# Designing a nanobody against UPF0102 protein HOJ77_03100

The target is the bacterial UPF0102 protein HOJ77_03100: MAKHNKLGKDGELIAFMVLQRDGYNILQTNWKFQKAEVDIIAQKDGFLIFIEVKTRGSKKFGNPSDSIDKKKISLYKDAVEGYLEQYPSELEVRFDVVNIIIGKDETEIEHIPNAF

The starting nanobody, numbered sequentially along its chain, is: EVQLLESGGGLVQPGGSLRLSCAASGRTSDISYVGWFRQAPGKGREFVATIIWSAGYPYYGDSVKGRFTISRDNSKNTAYLQMNSLRAEDTAVYYCAAEDPDSMLFTSPDNYKYWGQGTQVTVSS

A model of the two together, with the target as the first chain:
Amino acid sequence: MAKHNKLGKDGELIAFMVLQRDGYNILQTNWKFQKAEVDIIAQKDGFLIFIEVKTRGSKKFGNPSDSIDKKKISLYKDAVEGYLEQYPSELEVRFDVVNIIIGKDETEIEHIPNAF
Amino acid sequence: EVQLLESGGGLVQPGGSLRLSCAASGRTSDISYVGWFRQAPGKGREFVATIIWSAGYPYYGDSVKGRFTISRDNSKNTAYLQMNSLRAEDTAVYYCAAEDPDSMLFTSPDNYKYWGQGTQVTVSS
Repeated sequence: MAKHNKLGKDGELIAFMVLQRDGYNILQTNWKFQKAEVDIIAQKDGFLIFIEVKTRGSKKFGNPSDSIDKKKISLYKDAVEGYLEQYPSELEVRFDVVNIIIGKDETEIEHIPNAF
Repeated sequence: EVQLLESGGGLVQPGGSLRLSCAASGRTSDISYVGWFRQAPGKGREFVATIIWSAGYPYYGDSVKGRFTISRDNSKNTAYLQMNSLRAEDTAVYYCAAEDPDSMLFTSPDNYKYWGQGTQVTVSS
């Protein structure tokens, strides 16, 4: 349990750092609404962006960019509605994925805008 | 519980270099990242740099980007801050800090659980 939580947390920290470095305004982290938890909510360039961070510890487990299932997409839609009720915004909504592979010698990072 | 011990501070001329070390001991498996903060007299602690321990991924404050390099050596449980092109405004007490895994706010000193005693860096002609 602690090992899996730590790897995922490290990946989310890296994603947070990458997004800040790239000029994203981070609004929320680990934001919860009903059954959904959104890893990062940010804004940039007129978008309100809901971000899923996917992290893997080695190449053995395949690429973290593997598909986001329909249930999770539905939960993200619900999260958008809940967020906008609390924090009204006129920004266009966007859904991104950040894939993180933490290897022994280097970390691979892929930010996919409009991923779902 | 984690203990942090800084070393490498000193007096240096403008444009010079120093390398700070932060040796970690105790339950270091609790650490997600190690960072450096600095505090000039009468000011709050300013974020300098941090490194994610497991990945070696660095992040820098705007005032030091391009001049300072943070790194770590897992075999020695030690983080390093290489400070190049030093300026008078870099004069401060430099603190090593480490965070447990429950915080994402790595640039805020309030979110770091473990702190060293500090090492003085003075940049003067």

All structures and binding effects described here come from computation, and none has been measured.

## CDR2 around the target's Met17

The first mutant carries Y59I in CDR2, and in complex with the target this is predicted to be a strongly affinity-reducing change. In the starting design, the binder's Tyr59 rests against the target's Met17. With isoleucine there, the nanobody cannot be placed reliably on the target, so there are no new contacts to inspect. Isoleucine is hydrophobic too, but a broad aromatic ring may cover a methionine better than a short, branched chain does. The starting design remains the current lead.

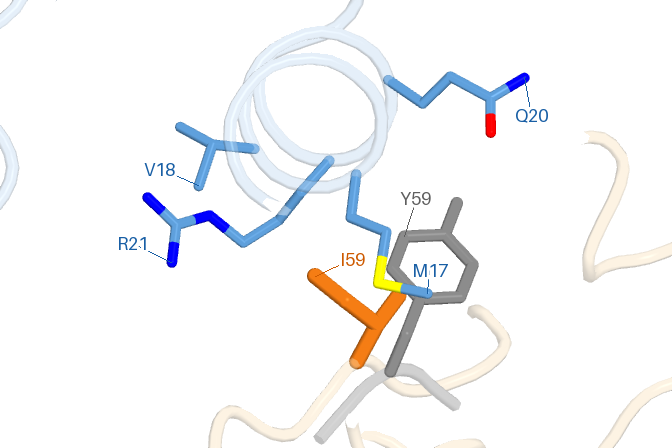
Y59I is shown with the old side chain in gray, the new one in orange, and the target's Met17, Val18, Gln20 and Arg21 in blue. Each close-up shows one of several predicted models, with close polar atoms joined by dashes; the discussion ignores those that don't recur across predictions.

Set against the current lead, I52V gives stronger predicted binding. The binder's Ile52, also in CDR2, lies against Asp10, Leu13, Ile14 and Met17 on a helical stretch of the target. Valine touches the same residues, so the contacts alone do not explain the gain. One possibility is that space is tight, and removing a carbon eases the fit while keeping a branched hydrophobic side chain. This mutant becomes the current lead.

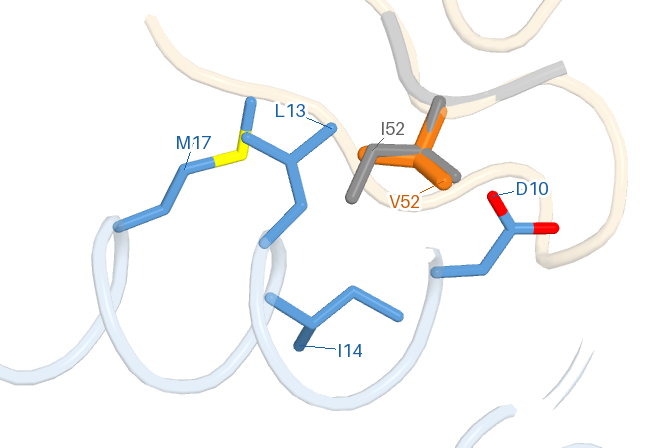
I52V is shown beside the target's Asp10, Leu13, Ile14 and Met17.

After V52M+A55M+Y59N+P101E, the binder is expected to show a large loss in affinity. In the current lead, Val52 sits against the target helix, while Ala55 touches the target's Ile102 and makes a backbone hydrogen bond to its Thr107. The binder's Tyr59 covers the target's Met17, and Pro101 in CDR3 only grazes the target's Lys9. The mutant has no dependable pose. The methionines may crowd places that suit small residues, and the ring at 59 is gone again, but these effects cannot be separated. I52V alone is carried forward.

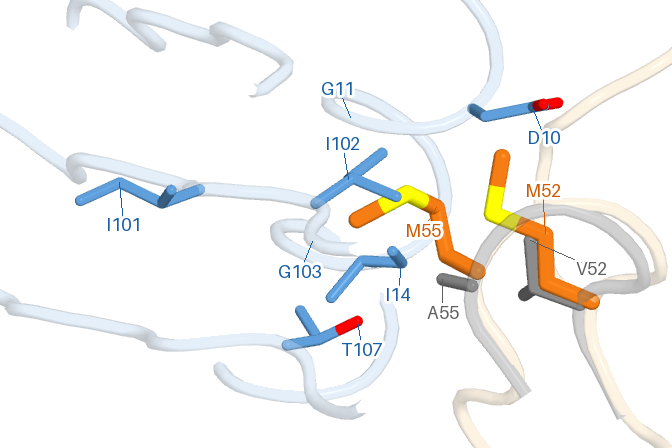
V52M and A55M, laid onto the earlier design's pose, are shown with target residues including Asp10, Ile14, Ile102 and Thr107.

## CDR3 beside the target's Phe16

The F106Y mutant is modelled to bind the target less strongly than the current lead. The binder's Phe106 lies against the target's Phe16 and Met17. Tyrosine keeps those contacts, also touches the target's Leu13, and forms a hydrogen bond with its Gln20. Additional contacts therefore need not mean a better design. A hydroxyl must shed water to enter an interface, and the new bond may not repay that cost. Phenylalanine stays.

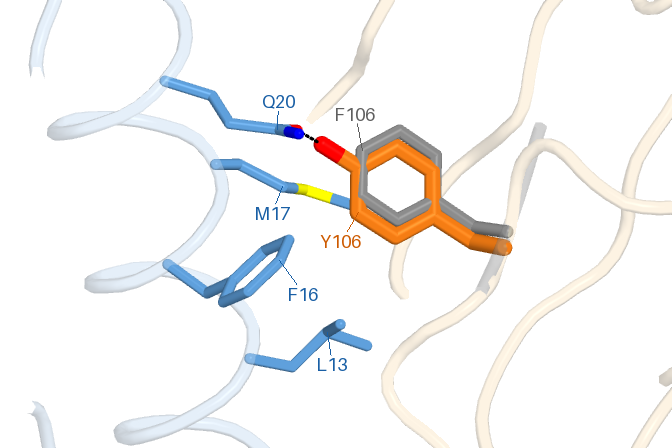
F106Y is shown with the target's Leu13, Phe16, Met17 and Gln20.

## The loops along the target's helical face

According to the prediction, S29T+Y33V+Y57N+M104V probably lowers affinity a great deal. The binder's Tyr57, in CDR2, normally spreads across the target's Ile14, Met17, Val18, Arg21 and Ile109, and hydrogen-bonds to that arginine. In CDR1, Ser29 brushes the target's Lys6 and Tyr33 leans on its Leu13, while Met104 in CDR3 meets the target's Glu12, Leu13 and Phe16. No credible complex emerges for the mutant. Shrinking several large side chains plausibly removes too much hydrophobic surface, though no single mutation can be blamed. The current lead is unchanged.

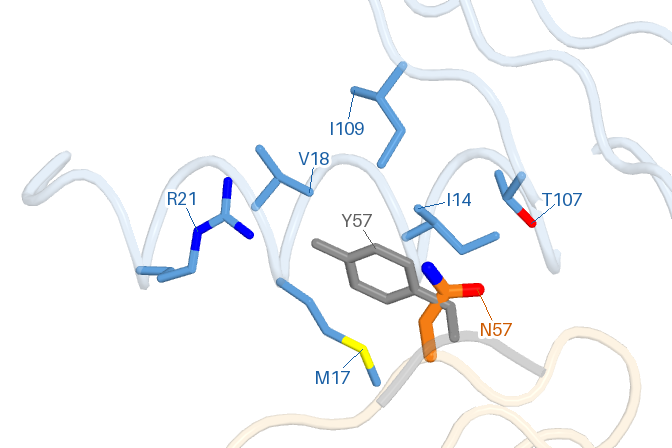
Y57N is shown among the target's Ile14, Met17, Val18, Arg21, Thr107 and Ile109.

The combination Y33K+S54N+Y57A+D102S is computed to be a severely affinity-reducing change. It puts a charge where the binder's Tyr33 meets the target's Leu13, and cuts the binder's Tyr57 down to a methyl group. It also alters polar contacts: the binder's Ser54 hydrogen-bonds to the target's Asp10, and the binder's Asp102 forms a salt bridge with the target's Lys9. The mutant's placement is too uncertain to show what survives. Losing both tyrosine rings is a reasonable explanation, but an untested one, and the mutant is dropped.

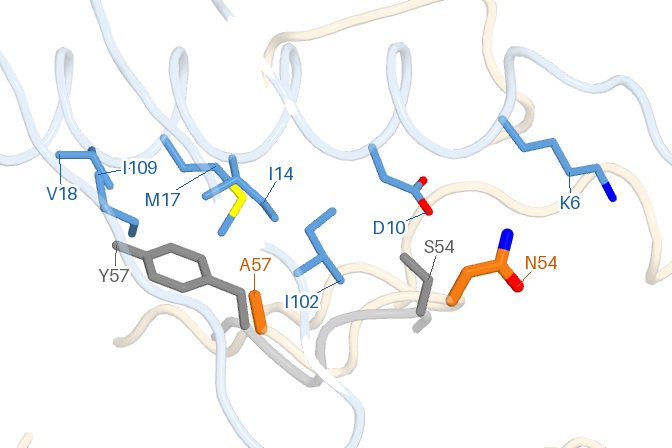
Y57A and S54N are shown with target residues including Lys6, Asp10, Ile14, Met17 and Ile109.

Compared with the current lead, S54T+Y57L+D102N+M104I is predicted to bind far more weakly. These mutations look milder, yet again no trustworthy pose results. Leucine at 57 lacks the hydroxyl for bonding to the target's Arg21, and asparagine at 102 lacks the charge that pairs with its Lys9. Threonine at 54 and isoleucine at 104 both add a branch near the backbone, at positions facing the target's Asp10 and Leu13 respectively. Any of these could contribute, and none is kept.

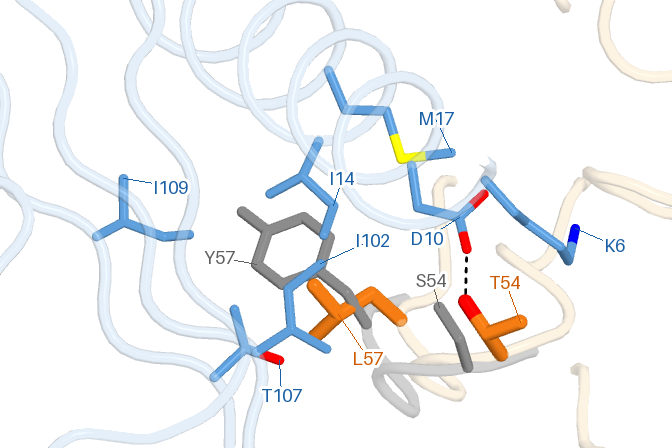
Y57L and S54T are shown with target residues including Asp10, Ile14, Met17 and Ile109.

## CDR3 from the target's Lys9 to its Thr29

After D102S+M104L+T107R+N111G, the binder is expected to gain affinity over the current lead. The binder's Ser102 gives up the salt bridge to the target's Lys9, and instead nestles against that lysine and the target's Leu13 while hydrogen-bonding to its Asp10. The binder's Leu104 keeps contact with the target's Leu13 and Phe16, and trades its Glu12 for Thr29 on a strand.

The binder's Arg107 just reaches the target's Gln20, where threonine made no lasting contact, and position 111 has no steady partner before or after. Over in CDR2, Ala55 now also presses against the target's Thr107. A small neutral residue may sit more comfortably than aspartate near the target's acidic Asp10, and leucine may suit the hydrophobic patch, but the credit belongs to the set. All four mutations join I52V in the current lead.

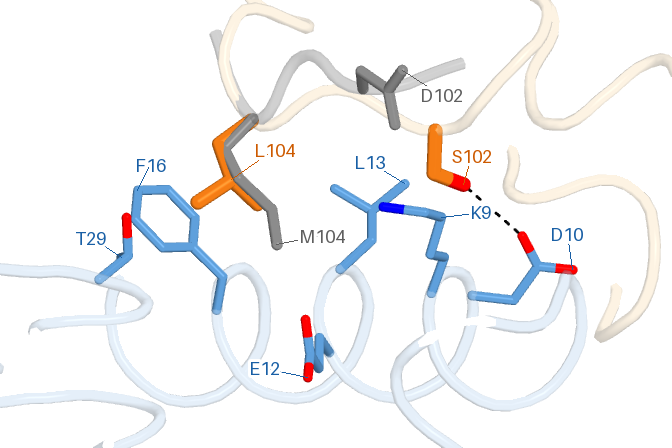
M104L and D102S are shown with the target's Lys9, Asp10, Glu12, Leu13, Phe16 and Thr29.

In the modelled complex, E99D binds about as strongly as the current lead. Neither glutamate nor the shorter aspartate at this CDR3 position keeps steady contact with the target. The hydrogen bond from the binder's Ser102 to the target's Asp10 disappears with no evident penalty, which suggests that it contributes little by itself. Glu99 is retained.

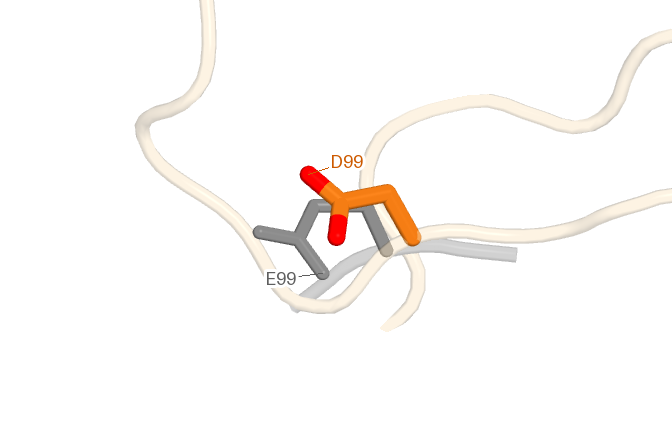
E99D is shown with no target residue close enough to be drawn.

## CDR1 near the target's Lys6

By the prediction, I31P probably leaves affinity about where it is. The binder's Ile31 makes a backbone hydrogen bond with the target's Lys6, whereas proline only skims that residue. Proline restricts the backbone and has no amide hydrogen, so its acceptance here suggests that this contact is dispensable, perhaps because water can replace it. The current lead keeps Ile31.

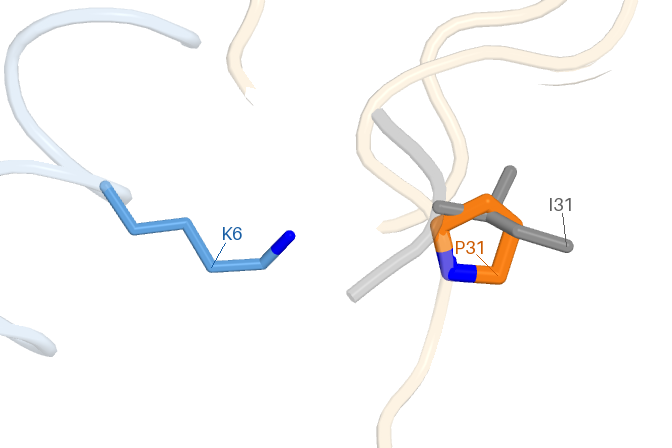
I31P is shown next to the target's Lys6.

## Aromatic residues around the target's Leu13

F106L is predicted to be a sharply affinity-reducing change. In the current lead, Phe106 of CDR3 covers the target's Leu13, Phe16 and Met17, and with leucine the binder finds no well-defined position. Hydrophobic character alone seems insufficient. Taken together with F106Y, this points to a preference for a flat aromatic ring without a polar tip, and Phe106 stays.

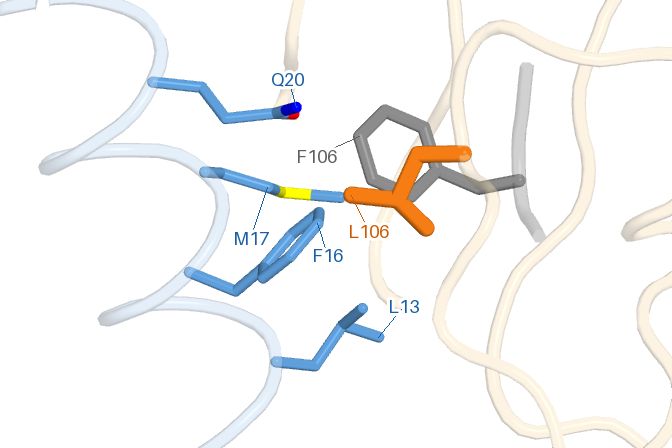
F106L is shown with the target's Leu13, Phe16, Met17 and Gln20.

Relative to the current lead, Y33W gives much weaker computed binding. Tryptophan touches the target's Leu13 just as Tyr33 of CDR1 does, and the differences appear elsewhere. The binder's Ser102 loses its packing against the target's Lys9 and its hydrogen bond to the target's Asp10, while the binder's Ala55 no longer presses on the target's Thr107. The larger ring may shift how the other loops sit, so it pays to look beyond the mutated residue. Tyr33 is kept.

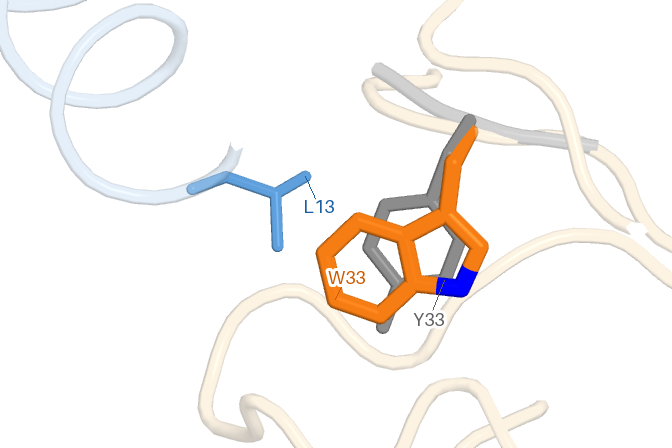
Y33W is shown against the target's Leu13.

## CDR1 and CDR2 around the target's Lys6 and Asp10

After S32N+V52H+S54T+R107N, a large drop in affinity is expected. In the current lead, Ser32 lightly touches the target's Lys6 and Asp10, and Arg107 barely reaches its Gln20. The binder's Val52 and Ser54 are more closely engaged, one packed against the helix and the other bonded to the target's Asp10. The mutant yields no reliable pose. A bulky, polar histidine at 52 is a likely culprit, given that even isoleucine fares worse than valine, but it is not tested alone. The current lead stands.

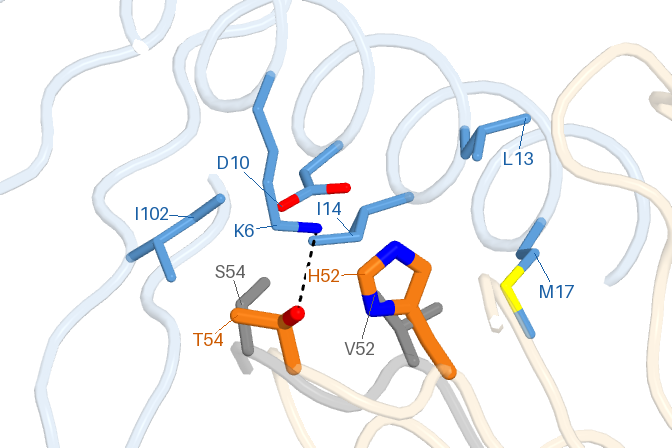
V52H and S54T are shown with the target's Lys6, Asp10, Leu13, Ile14, Met17 and Ile102.

The D30Y+S32N+S54N+Y57L mutant is modelled to bind far less strongly than the current lead. The binder's Asp30 and Ser32 make only glancing contacts near the target's Lys6, whereas Ser54 and Tyr57 of CDR2 hydrogen-bond to the target's Asp10 and Arg21 respectively. As in the earlier mutants that replace Tyr57, no convincing complex is found. That pattern suggests an important role for the tyrosine, although other mutations always accompany its loss. This set is discarded.

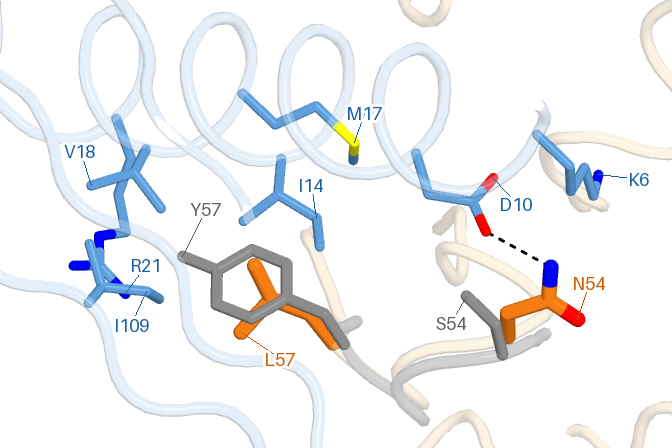
Y57L and S54N are shown with target residues including Asp10, Ile14, Met17, Val18 and Arg21.

The computation indicates that I31V+S54R+Y59V+L104I probably lowers affinity. The binder's Arg54 replaces serine's hydrogen bond to the target's Asp10 with a salt bridge, but it also lies against the target's Lys6, bringing like charges together. The binder's Asp30 gains a salt bridge to that lysine, while its Val31 loses the backbone bond that isoleucine made.

The binder's Val59 still touches the target's Met17, and its Ile104 keeps the target's Phe16 and Thr29 but loses Leu13. Also gone are the packing of the binder's Ala55 on the target's Thr107 and the bond from the binder's Ser102 to the target's Asp10. The new salt bridges apparently fail to offset the repulsion and thinner packing, and the mutant is not adopted.

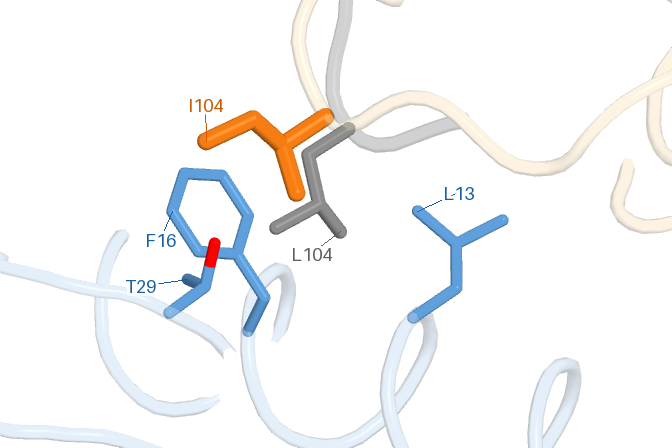
L104I is shown with the target's Leu13, Phe16 and Thr29.

## The loops facing the target's Lys9 and Met17

S29G+Y59S+S102P+S103D is predicted to be a heavily affinity-reducing change. The binder's Pro102 still meets the target's Lys9, but lacks serine's contact with its Leu13 and hydrogen bond to its Asp10. The binder's Ser59 reaches the target's Met17 with a much smaller side chain than tyrosine, and the binder's Ala55 stops packing against the target's Thr107. Binder positions 29 and 103 continue to graze the target's Lys6 and Leu13 respectively. Poorer coverage of the helix or a stiffened CDR3 could be responsible, and the current lead is retained.

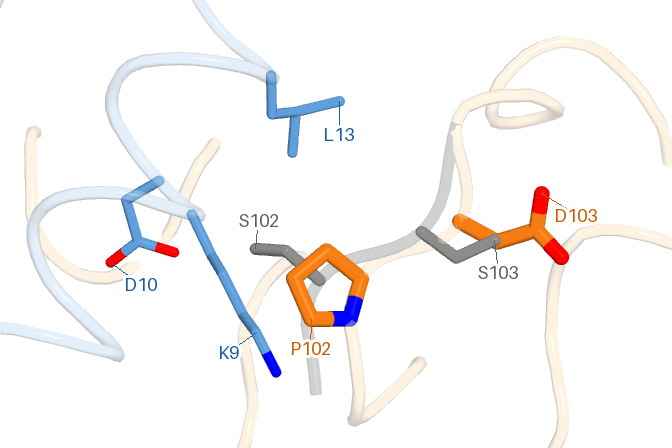
S102P and S103D are shown with the target's Lys9, Asp10 and Leu13.

## The interface as a whole

The best design is I52V+D102S+M104L+T107R+N111G. It is predicted to bind far better than the starting nanobody, and its interface is modelled with moderate confidence.

Its sequence is: EVQLLESGGGLVQPGGSLRLSCAASGRTSDISYVGWFRQAPGKGREFVATIVWSAGYPYYGDSVKGRFTISRDNSKNTAYLQMNSLRAEDTAVYYCAAEDPSSLLFRSPDGYKYWGQGTQVTVSS

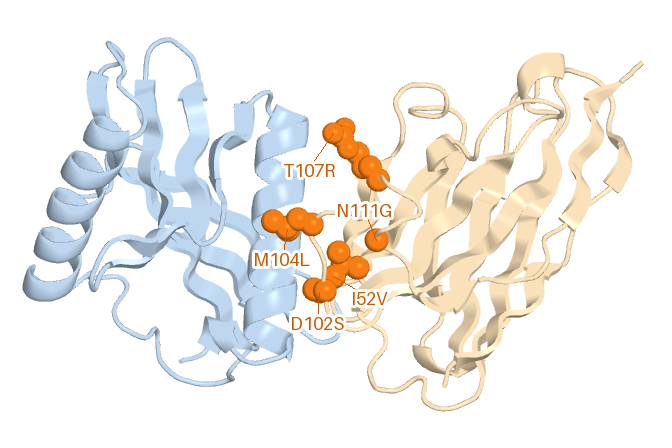
The whole final complex is shown with the target in pale blue, the binder in pale orange, and the side chains that differ from the start as orange spheres.

The predictions favor a binder that closely covers the target's hydrophobic helical face at Leu13, Ile14, Phe16 and Met17. Single mutations give the clearest guidance for the binder: valine over isoleucine at 52, tyrosine over isoleucine at 59, tyrosine over tryptophan at 33, and phenylalanine over both tyrosine and leucine at 106.

Combined mutations give more tentative support to tyrosine at 57, which spans hydrophobic surface and bonds to the target's Arg21, and to small residues at 54 and 55. In CDR3, the favored set has a neutral Ser102 and a hydrophobic Leu104 on the target, accompanied by Arg107 and Gly111, whose separate contributions are unknown. Binder positions 31 and 99 tolerate the mutations tried without benefiting from them.

The predictions argue against stripping out the binder's aromatic rings, adding bulk at 33 or 52, and, less certainly, placing a positive charge beside the target's Lys6. On this target, they favor side chains that match the shape of the hydrophobic face over those that merely add a hydrogen bond or salt bridge.